# Reading a nanobody's interface with a DnaA C-terminal domain-containing protein

The target is a chromosomal replication initiator DnaA C-terminal domain-containing protein, or possibly one domain of it. The site is a helical surface with acidic side chains at one end, hydrophobic ones in the middle and basic ones toward the other end.

Target sequence: MKIEHIKDLIEEKTKLKLQTDSRLQHLVYTRAVLFTLCKKYTTSTLYEIGKLVGRDHASVLHGIKLYNQVIQRYDDRYKDLYNEIEFKIRVHLKLSLKHKDIKYYKHKYGKILVEHRQLLRKYRNLQKKTND

Starting nanobody (VHH) sequence: QVKLEESGGGLVQAGGSLRLSCAASERISSGSAMAWFRQAPGAEREFVAVILWRSGFTYYADSVKGRFTISRDNAKVTVYLQMNNLKREDTAVYFCAVAEKAYGALDEDEYDYWGQGTQVTVSS

Backbone model:
């Protein structure tokens, strides 16, 4: 997933242009969402991420900290934006994967899930026997 | 431990409509997603539709887009699937599922709680 695609998803949803000199809070907060998602889902550097919106890498790092320490905890509007865009990113990544890659991934998780389900089954059976 | 109860399945003629309901036994977090999956005989369970609980954002599998509508009632903690213009290939057991974190989950492995399923059969 390229960082330009993440920017496009956010701009389509918000109807905002994120490459601007404006420091209005809604733009600062929306750019923080962009930076945080780009960092989580791409291998792009903070420098490359900042270039999307005309900011340096220090501004990107600050925006990521602002999102994780403040925005995510206290502003549901931007948490909802983050979650919707994250959903779209994950959909795109799964649809872009080759069938071989999906098959390998499902096989690996399948082994872990079988072990987990067996443990949960044992736990549920013990709870049923001990609860009256 | 959310319990999910599906209802509304049945037999319907091709071109017809059916509405599925799924009620959760308790409130779900605002960061949750609720989805419908389906499993035809001899097939793997496949994604149908999802709604992000807080925002109301919806996403559909290509095979049902334009024909199916997912919606929610926050007060009843209930999700609905309106199925219009049904086709024979829509015949399946339909499962309701909840993910406690709204992941971008098209895979069943991302969902934490599942209903027992309700049968939908579309006849010619």
């Amino acid at each position: 997933m390229k960082i330009e695609h993440i920017k496009d998803l956010i701009e389509e949803k918000t109807k905002l242009k994120l490459q601007t000199d404006s420091r209005l809070q809604h733009l600062v907060y929306t750019r923080a969402v962009l930076f945080t998602l780009c960092k989580k889902y791409t291998t792009s550097t903070l420098y490359e991420i900042g270039k999307l919106v005309g900011r340096d890498h220090a501004s990107v790092l600050h925006g990521i900290k602002l999102y994780n320490q403040v925005i995510q905890r206290y502003d549901d509007r931007y948490k909802d934006l983050y979650n919707e865009i994250e959903f779209k990113i994950r959909v795109h990544l799964k649809l872009s994967l080759k069938h071989k890659d999906i098959k390998y991934y499902k096989h690996k998780y399948g082994k872990i899930l079988v072990e987990h389900r067996q443990l949960l089954r044992k736990y549920r059976n013990l709870q049923k026997k001990t609860n009256d | 431990q959310v319990k999910l109860e599906e209802s509304g399945g049945g037999l319907v003629q091709a071109g017809g409509s059916l509405r599925l309901s799924c009620a959760a036994s308790e409130r779900i977090s605002s960061g949750s997603a609720m989805a419908w999956f389906r499993q035809a005989p001899g097939a793997e369970r496949e994604f149908v539709a999802v709604i992000l609980w807080r925002s109301g954002f919806t996403y559909y599998a290509d095979s049902v887009k334009g024909r199916f509508t997912i919606s929610r009632d926050n007060a009843k903690v209930t999700v609905y699937l309106q199925m219009n213009n049904l086709k024979r290939e829509d015949t399946a057991v339909y499962f309701c599922a909840v993910a406690e974190k709204a992941y971008g989950a098209l895979d069943e492995d991302e969902y934490d709680y599942w209903g027992q399923g309700t049968q939908v059969t579309v006849s010619s």

Every structure and outcome here reflects a prediction model's view of the interface, and none is a laboratory measurement. Residues are numbered sequentially along each chain, without an antibody numbering scheme.

The starting binder uses two of its binding loops. From CDR2, Arg54 forms salt bridges with target Asp76 and Asp80, while Val50, Phe57 and Tyr59 gather around target Phe87. From CDR3, Tyr103 and Glu110 meet target Arg90, Leu106 rests on target Val91, and Asp107 pairs with target Lys94. Each variant is built from and compared with the best design so far, called the template.

## The loops along the target helix

The first variant combines L52K in CDR2 with G104Y in CDR3. Binder Leu52 grazes target Asn83, Glu84 and Phe87, and binder Gly104 grazes target Phe87 and Arg90. For the binder in complex with the target, the pair is predicted to be strongly affinity-reducing. No reliable pose emerges. A charge beside the target's phenyl ring or a bulky replacement for glycine could each be responsible.

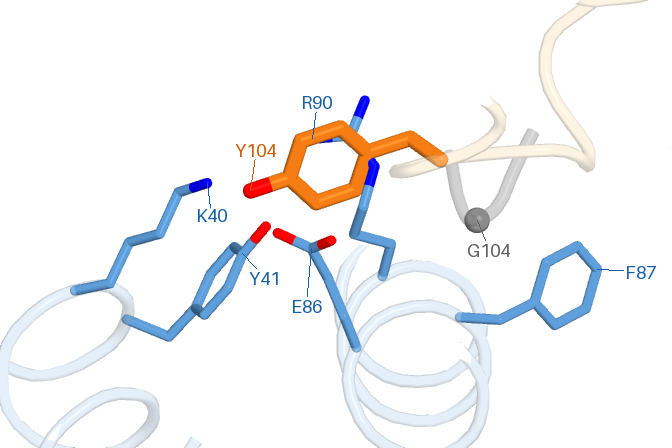
G104Y laid onto the earlier pose near target Tyr41, Glu86, Phe87 and Arg90, with the old side chain gray, the new one orange and target residues blue. Each close-up shows one of several predicted models, with close polar atoms joined by dashes; the text goes by what most predictions agree on, which may be fewer bonds.

A102I and Y103W come together in CDR3. Binder Ala102 lightly touches target Asn83 and Glu86, and binder Tyr103 lies against target Arg90. In terms of predicted binding, these swaps leave the binder about on par with the template. The pose shifts: Ile102 meets target Asn83, while Trp103 makes a backbone hydrogen bond to target Arg90 and reaches target Lys103, Tyr104 and His107. Binder Glu100 gains a salt bridge to target Lys111 as binder Asp107 loses its own to target Lys94. Gains and losses may cancel, and neither swap is kept.

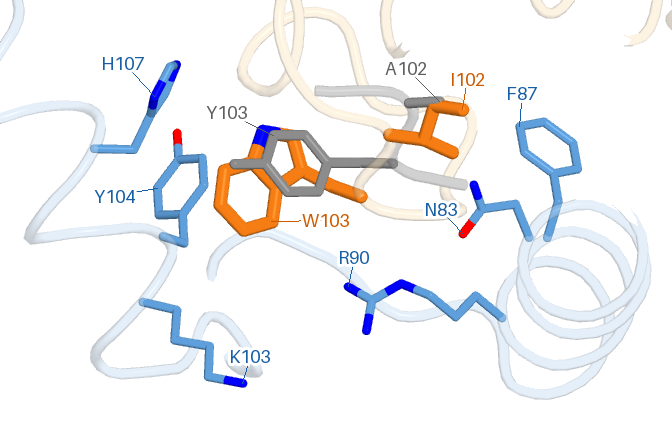
Y103W and A102I, with the old binder laid onto the new pose, near target Asn83, Arg90, Lys103, Tyr104 and His107.

The next variant carries R54Y and A105T. Binder Arg54 pairs with target Asp76 and Asp80, whereas binder Ala105, in CDR3, only brushes target Phe87. Predicted engagement of the target wanes. The binder cannot be placed with confidence. Removing a positive charge from two acidic partners is a plausible cause, though the threonine may contribute.

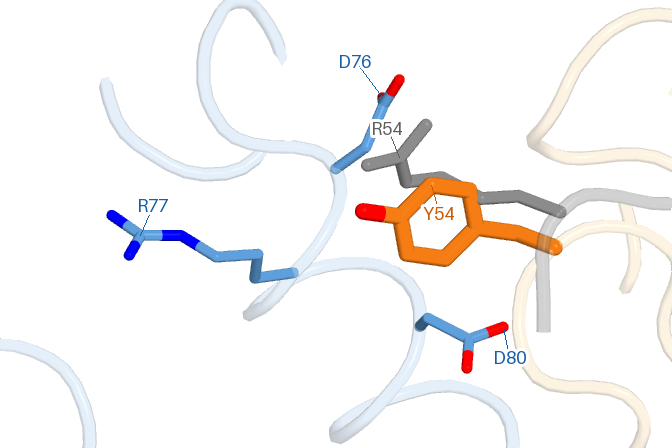
R54Y beside target Asp76, Arg77 and Asp80.

F57G removes a CDR2 ring that lies against target Glu84, Phe87 and Lys88. In the modelled complex, this is a strongly affinity-reducing change, and it leaves no dependable pose. The ring probably supplies important packing against target Phe87 and the carbon stems of the two charged residues. Glycine offers none and may also loosen the loop.

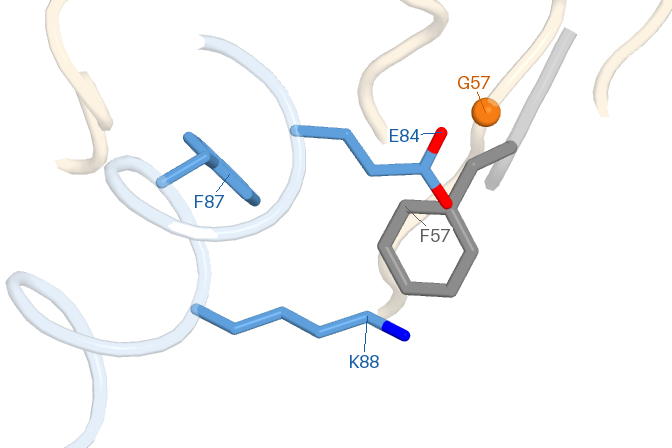
F57G beside target Glu84, Phe87 and Lys88.

## The base of CDR3

Y111V replaces a binder tyrosine that has no lasting contact with the target. In terms of predicted binding, the swap makes the binder far superior to the template. Val111 makes no steady contact either, but the pose shifts. Binder Tyr103 and Leu106 now reach target Phe87, and the tyrosine hydrogen-bonds to target Arg90. Binder Glu110 loses its salt bridge to that arginine, and binder Asp107 its packing against target Lys94. The effect seems indirect, perhaps because a smaller side chain lets CDR3 settle differently. Y111V joins the template.

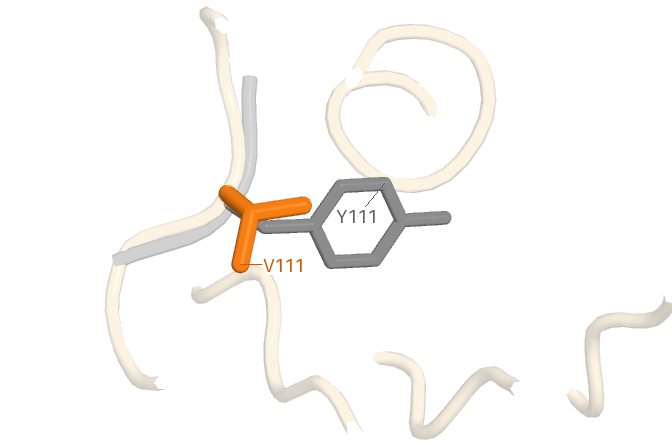
Y111V, with the old binder laid onto the new pose and no target residue close enough to draw.

## CDR2 and the middle of the site

L52H alters a binder leucine that now sits against target Glu84 and Phe87. Modelled engagement of the target wanes sharply, with no trustworthy pose. Histidine is more polar than leucine and probably suits the space beside the target's phenyl ring poorly.

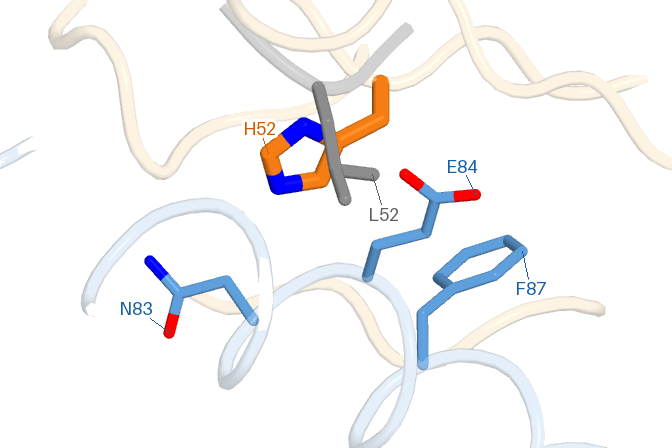
L52H beside target Asn83, Glu84 and Phe87.

Y59R replaces the binder ring that covers target Phe87 and Val91. For the complex, this is predicted to be an affinity-reducing change. Arg59 still touches both residues, while binder Tyr103 loses contact with target Phe87. A flexible, charged chain is likely a poorer cover for this hydrophobic patch than a flat ring.

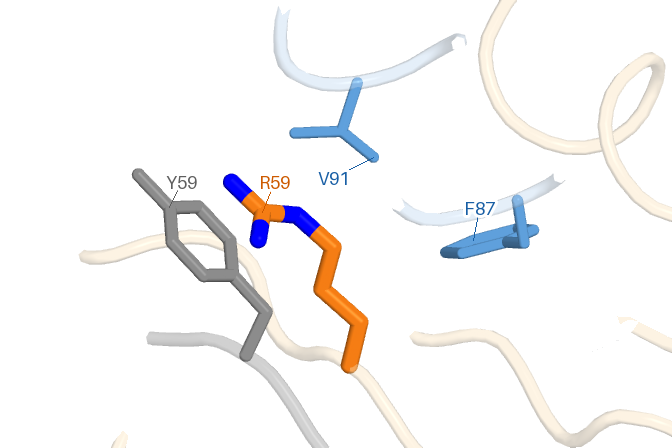
Y59R beside target Phe87 and Val91.

Another variant pairs S30T in CDR1 with Y59Q. Binder Ser30 just reaches target Lys79, and binder Tyr59 covers target Phe87 and Val91. The swaps are expected to make the binder far inferior to the template at binding. Thr30 has no stable contact, Gln59 keeps only target Phe87, and binder Tyr103 slips off that ring. Uncovering target Val91 may matter, but the two swaps cannot be separated.

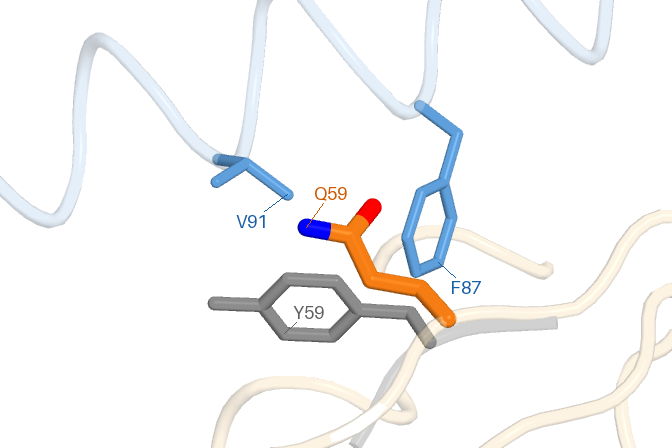
Y59Q beside target Phe87 and Val91.

S55Y enlarges a CDR2 serine that has no persistent target contact in this template. Computed engagement falls steeply, and the pose becomes uncertain. The position lies near target Asp80, where there may be too little room for a ring. A residue without steady contacts can still have a size limit.

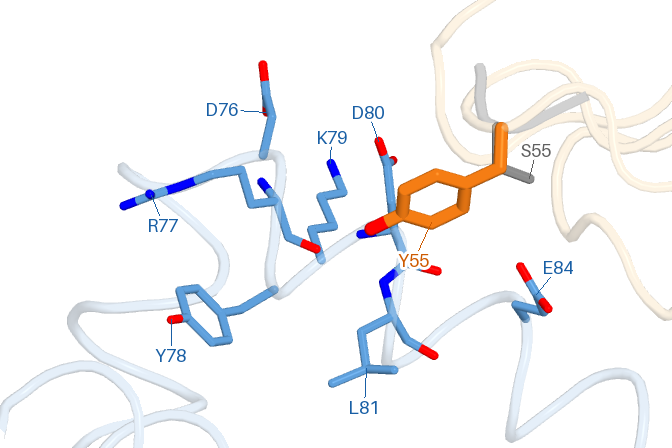
S55Y laid onto the earlier pose near target Asp76, Arg77, Asp80, Leu81 and Glu84.

F57R puts a positive charge in place of the binder ring lying on target Glu84, Phe87 and Lys88. The change is predicted to reduce affinity greatly, and no convincing pose results. Arginine could in principle pair with the glutamate, but this result and F57G together suggest that hydrophobic packing matters more.

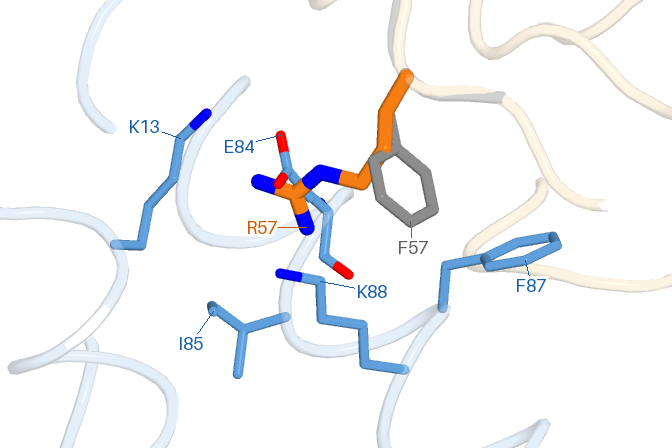
F57R laid onto the earlier pose near target Glu84, Ile85, Phe87 and Lys88.

## The rings around target Phe87 and Arg90

Y103N shortens the binder tyrosine that lies against target Glu86, Phe87 and Arg90 and hydrogen-bonds to the arginine. In terms of predicted binding, it makes the binder inferior to the template. Asn103 touches target Glu86 and Arg90 and hydrogen-bonds to the glutamate, but neither it nor binder Leu52 packs against target Phe87. Binder Glu110 regains its salt bridge, and binder Leu106 reaches target Lys94. These additions apparently cannot replace the ring's broad surface.

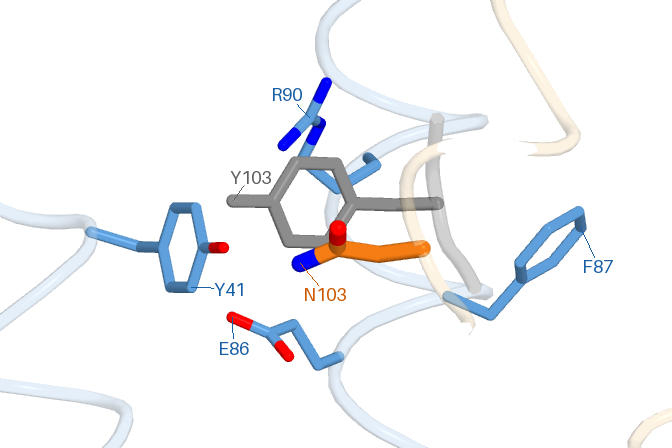
Y103N beside target Tyr41, Glu86, Phe87 and Arg90.

F57K and Y59S replace two CDR2 rings that together span target Glu84, Phe87, Lys88 and Val91. Predicted engagement wanes sharply, leaving no reliable placement. Neither swap is isolated, but lost aromatic packing would fit the earlier results at both positions.

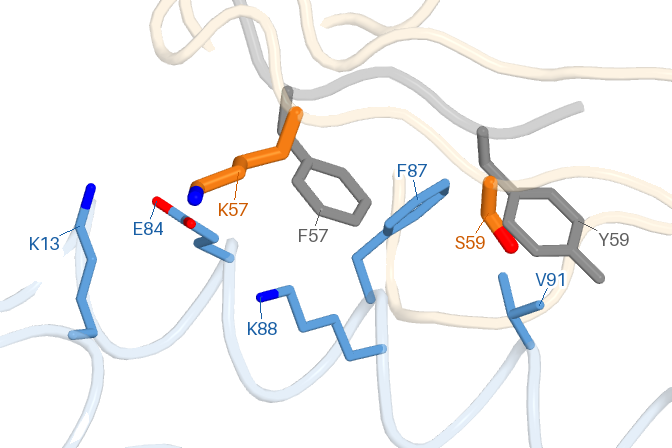
F57K and Y59S beside target Glu84, Phe87, Lys88 and Val91.

G31A in CDR1 accompanies Y103Q. Binder Gly31 skims target Asn83, while binder Tyr103 contacts target Glu86, Phe87 and Arg90. In the computed complex, the combination is strongly affinity-reducing. The pose shifts, Ala31 has no steady partner, and Gln103 retains only target Arg90. As with Y103N, binder Glu110 recovers its salt bridge and binder Leu52 leaves target Phe87. Losing the ring probably hurts again, and the alanine may add to the cost.

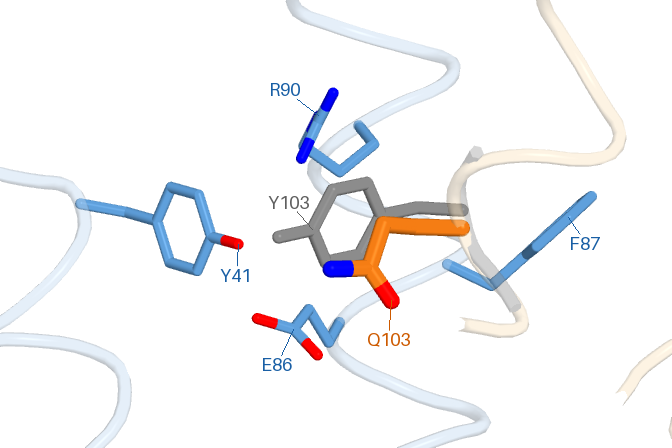
Y103Q beside target Tyr41, Glu86, Phe87 and Arg90.

## The acidic end of the site

R54K keeps the positive charge of the binder arginine that bridges target Asp76 and Asp80. For binding the target, the swap is predicted to leave the binder inferior to the template. Lys54 pairs only with target Asp80, and binder Tyr103 loses its packing on target Phe87 and its hydrogen bond to target Arg90. Arginine's broad guanidinium group probably spans two carboxylates more easily than lysine's single amine.

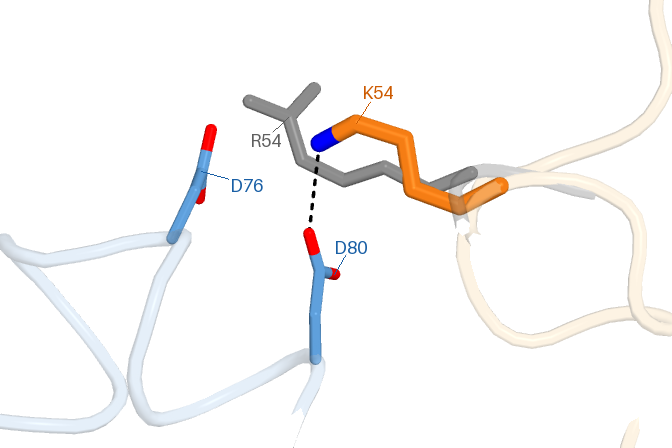
R54K beside target Asp76 and Asp80.

S55L puts a branched hydrophobic chain in place of binder Ser55, which lacks a steady partner. Modelled engagement drops greatly, and no pose can be trusted. Leucine and tyrosine both outsize serine, so crowding is a reasonable inference, although serine may also help shape the loop's turn.

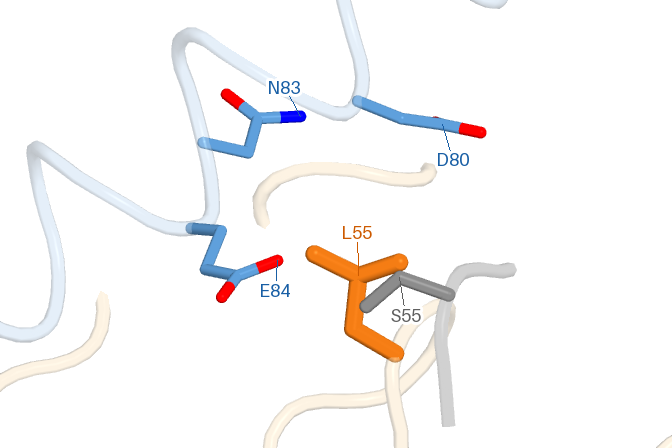
S55L beside target Asp80, Asn83 and Glu84.

## Around target Asn83 and Phe87

A102P changes a CDR3 alanine that, in this template, only brushes target Phe87. For the binder in complex with the target, it is predicted to be affinity-enhancing. Binder Pro102 and Leu52 both settle against target Asn83, while binder Leu52 and Tyr103 give up packing on target Phe87, so those particular contacts seem dispensable. Proline restricts the backbone and may hold the loop in a suitable shape. A102P joins Y111V in the template.

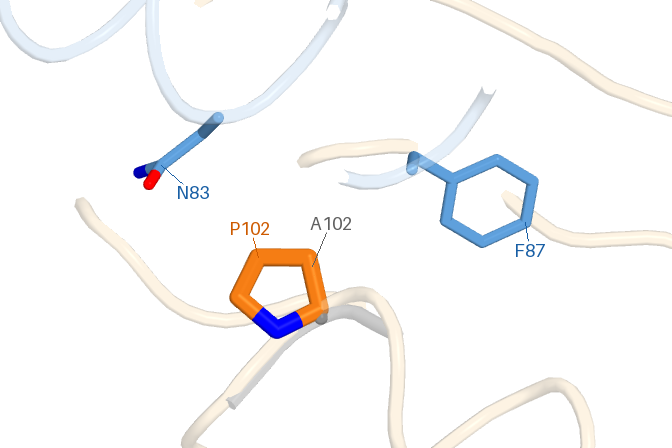
A102P beside target Asn83 and Phe87.

Y59H and P102V change the binder tyrosine on target Phe87 and Val91 and the binder proline on target Asn83. In terms of expected binding, they make the binder far inferior to the template. Both new residues keep those partners, but the pose shifts and binder Leu52 leaves target Asn83. The contacts do little to explain so large a drop. A smaller, more polar ring or a freer loop could contribute.

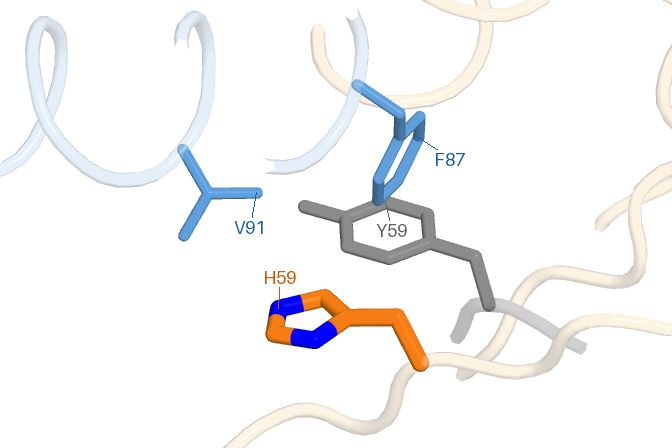
Y59H beside target Phe87 and Val91.

L52F comes with D109R in CDR3. Binder Leu52 lies against target Asn83 and Glu84, and binder Asp109 has no regular target contact. Predicted engagement of the target intensifies. Phe52 keeps both partners and adds target Phe87. Arg109 makes no steady contact, but neighbouring binder Glu110 regains its salt bridge with target Arg90. A larger nonpolar ring may fill the space better, and the charge reversal may reposition the glutamate, so neither swap earns sole credit. Both enter the template.

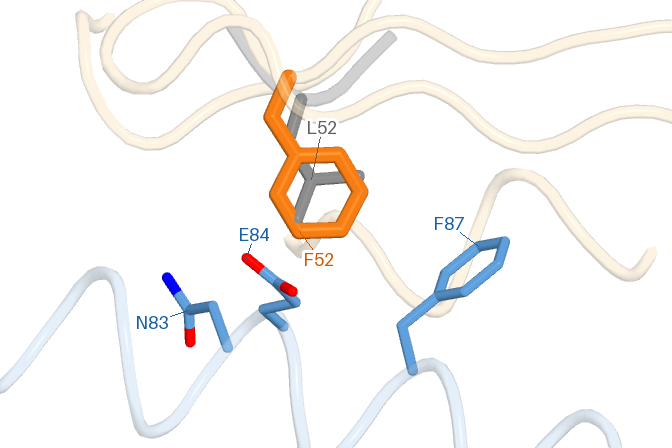
L52F beside target Asn83, Glu84 and Phe87.

## The whole interface

The best design overall carries L52F, A102P, D109R and Y111V. Its interface is modelled with confidence, and it is predicted to bind far better than the starting nanobody.

Final sequence: QVKLEESGGGLVQAGGSLRLSCAASERISSGSAMAWFRQAPGAEREFVAVIFWRSGFTYYADSVKGRFTISRDNAKVTVYLQMNNLKREDTAVYFCAVAEKPYGALDEREVDYWGQGTQVTVSS

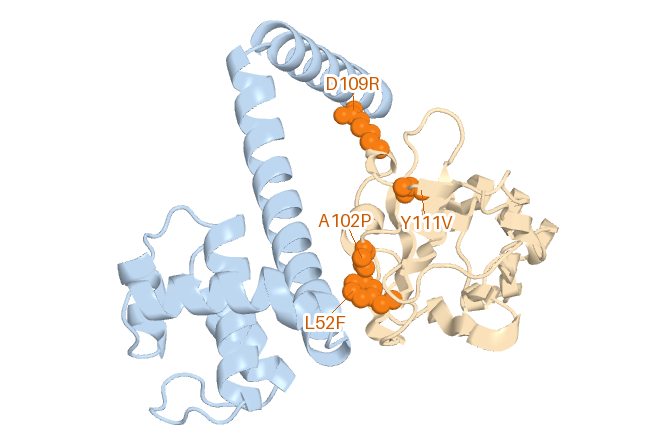
The whole final complex, with the target pale blue, the binder pale orange and the side chains that differ from the start as orange spheres.

The predictions favor a hydrophobic, largely aromatic cover over target Phe87 and Val91, supplied by binder Val50, Phe52, Phe57, Tyr59 and Leu106. On one side, they favor arginine at binder position 54 to span target Asp76 and Asp80, next to a small residue such as serine at 55. On the other, they favor an aromatic ring at binder position 103 against target Arg90. Binder Glu110 also pairs with that arginine, though this bridge appears in winning and losing variants alike. Within CDR3, they favor proline at 102, against target Asn83, and valine over tyrosine at 111, away from the contact surface.

The swaps to avoid, on these predictions, are polar or charged replacements at binder positions 52, 57 and 59, removal of the ring at 57 or 103, bulk at 55, and even the conservative change to lysine at 54.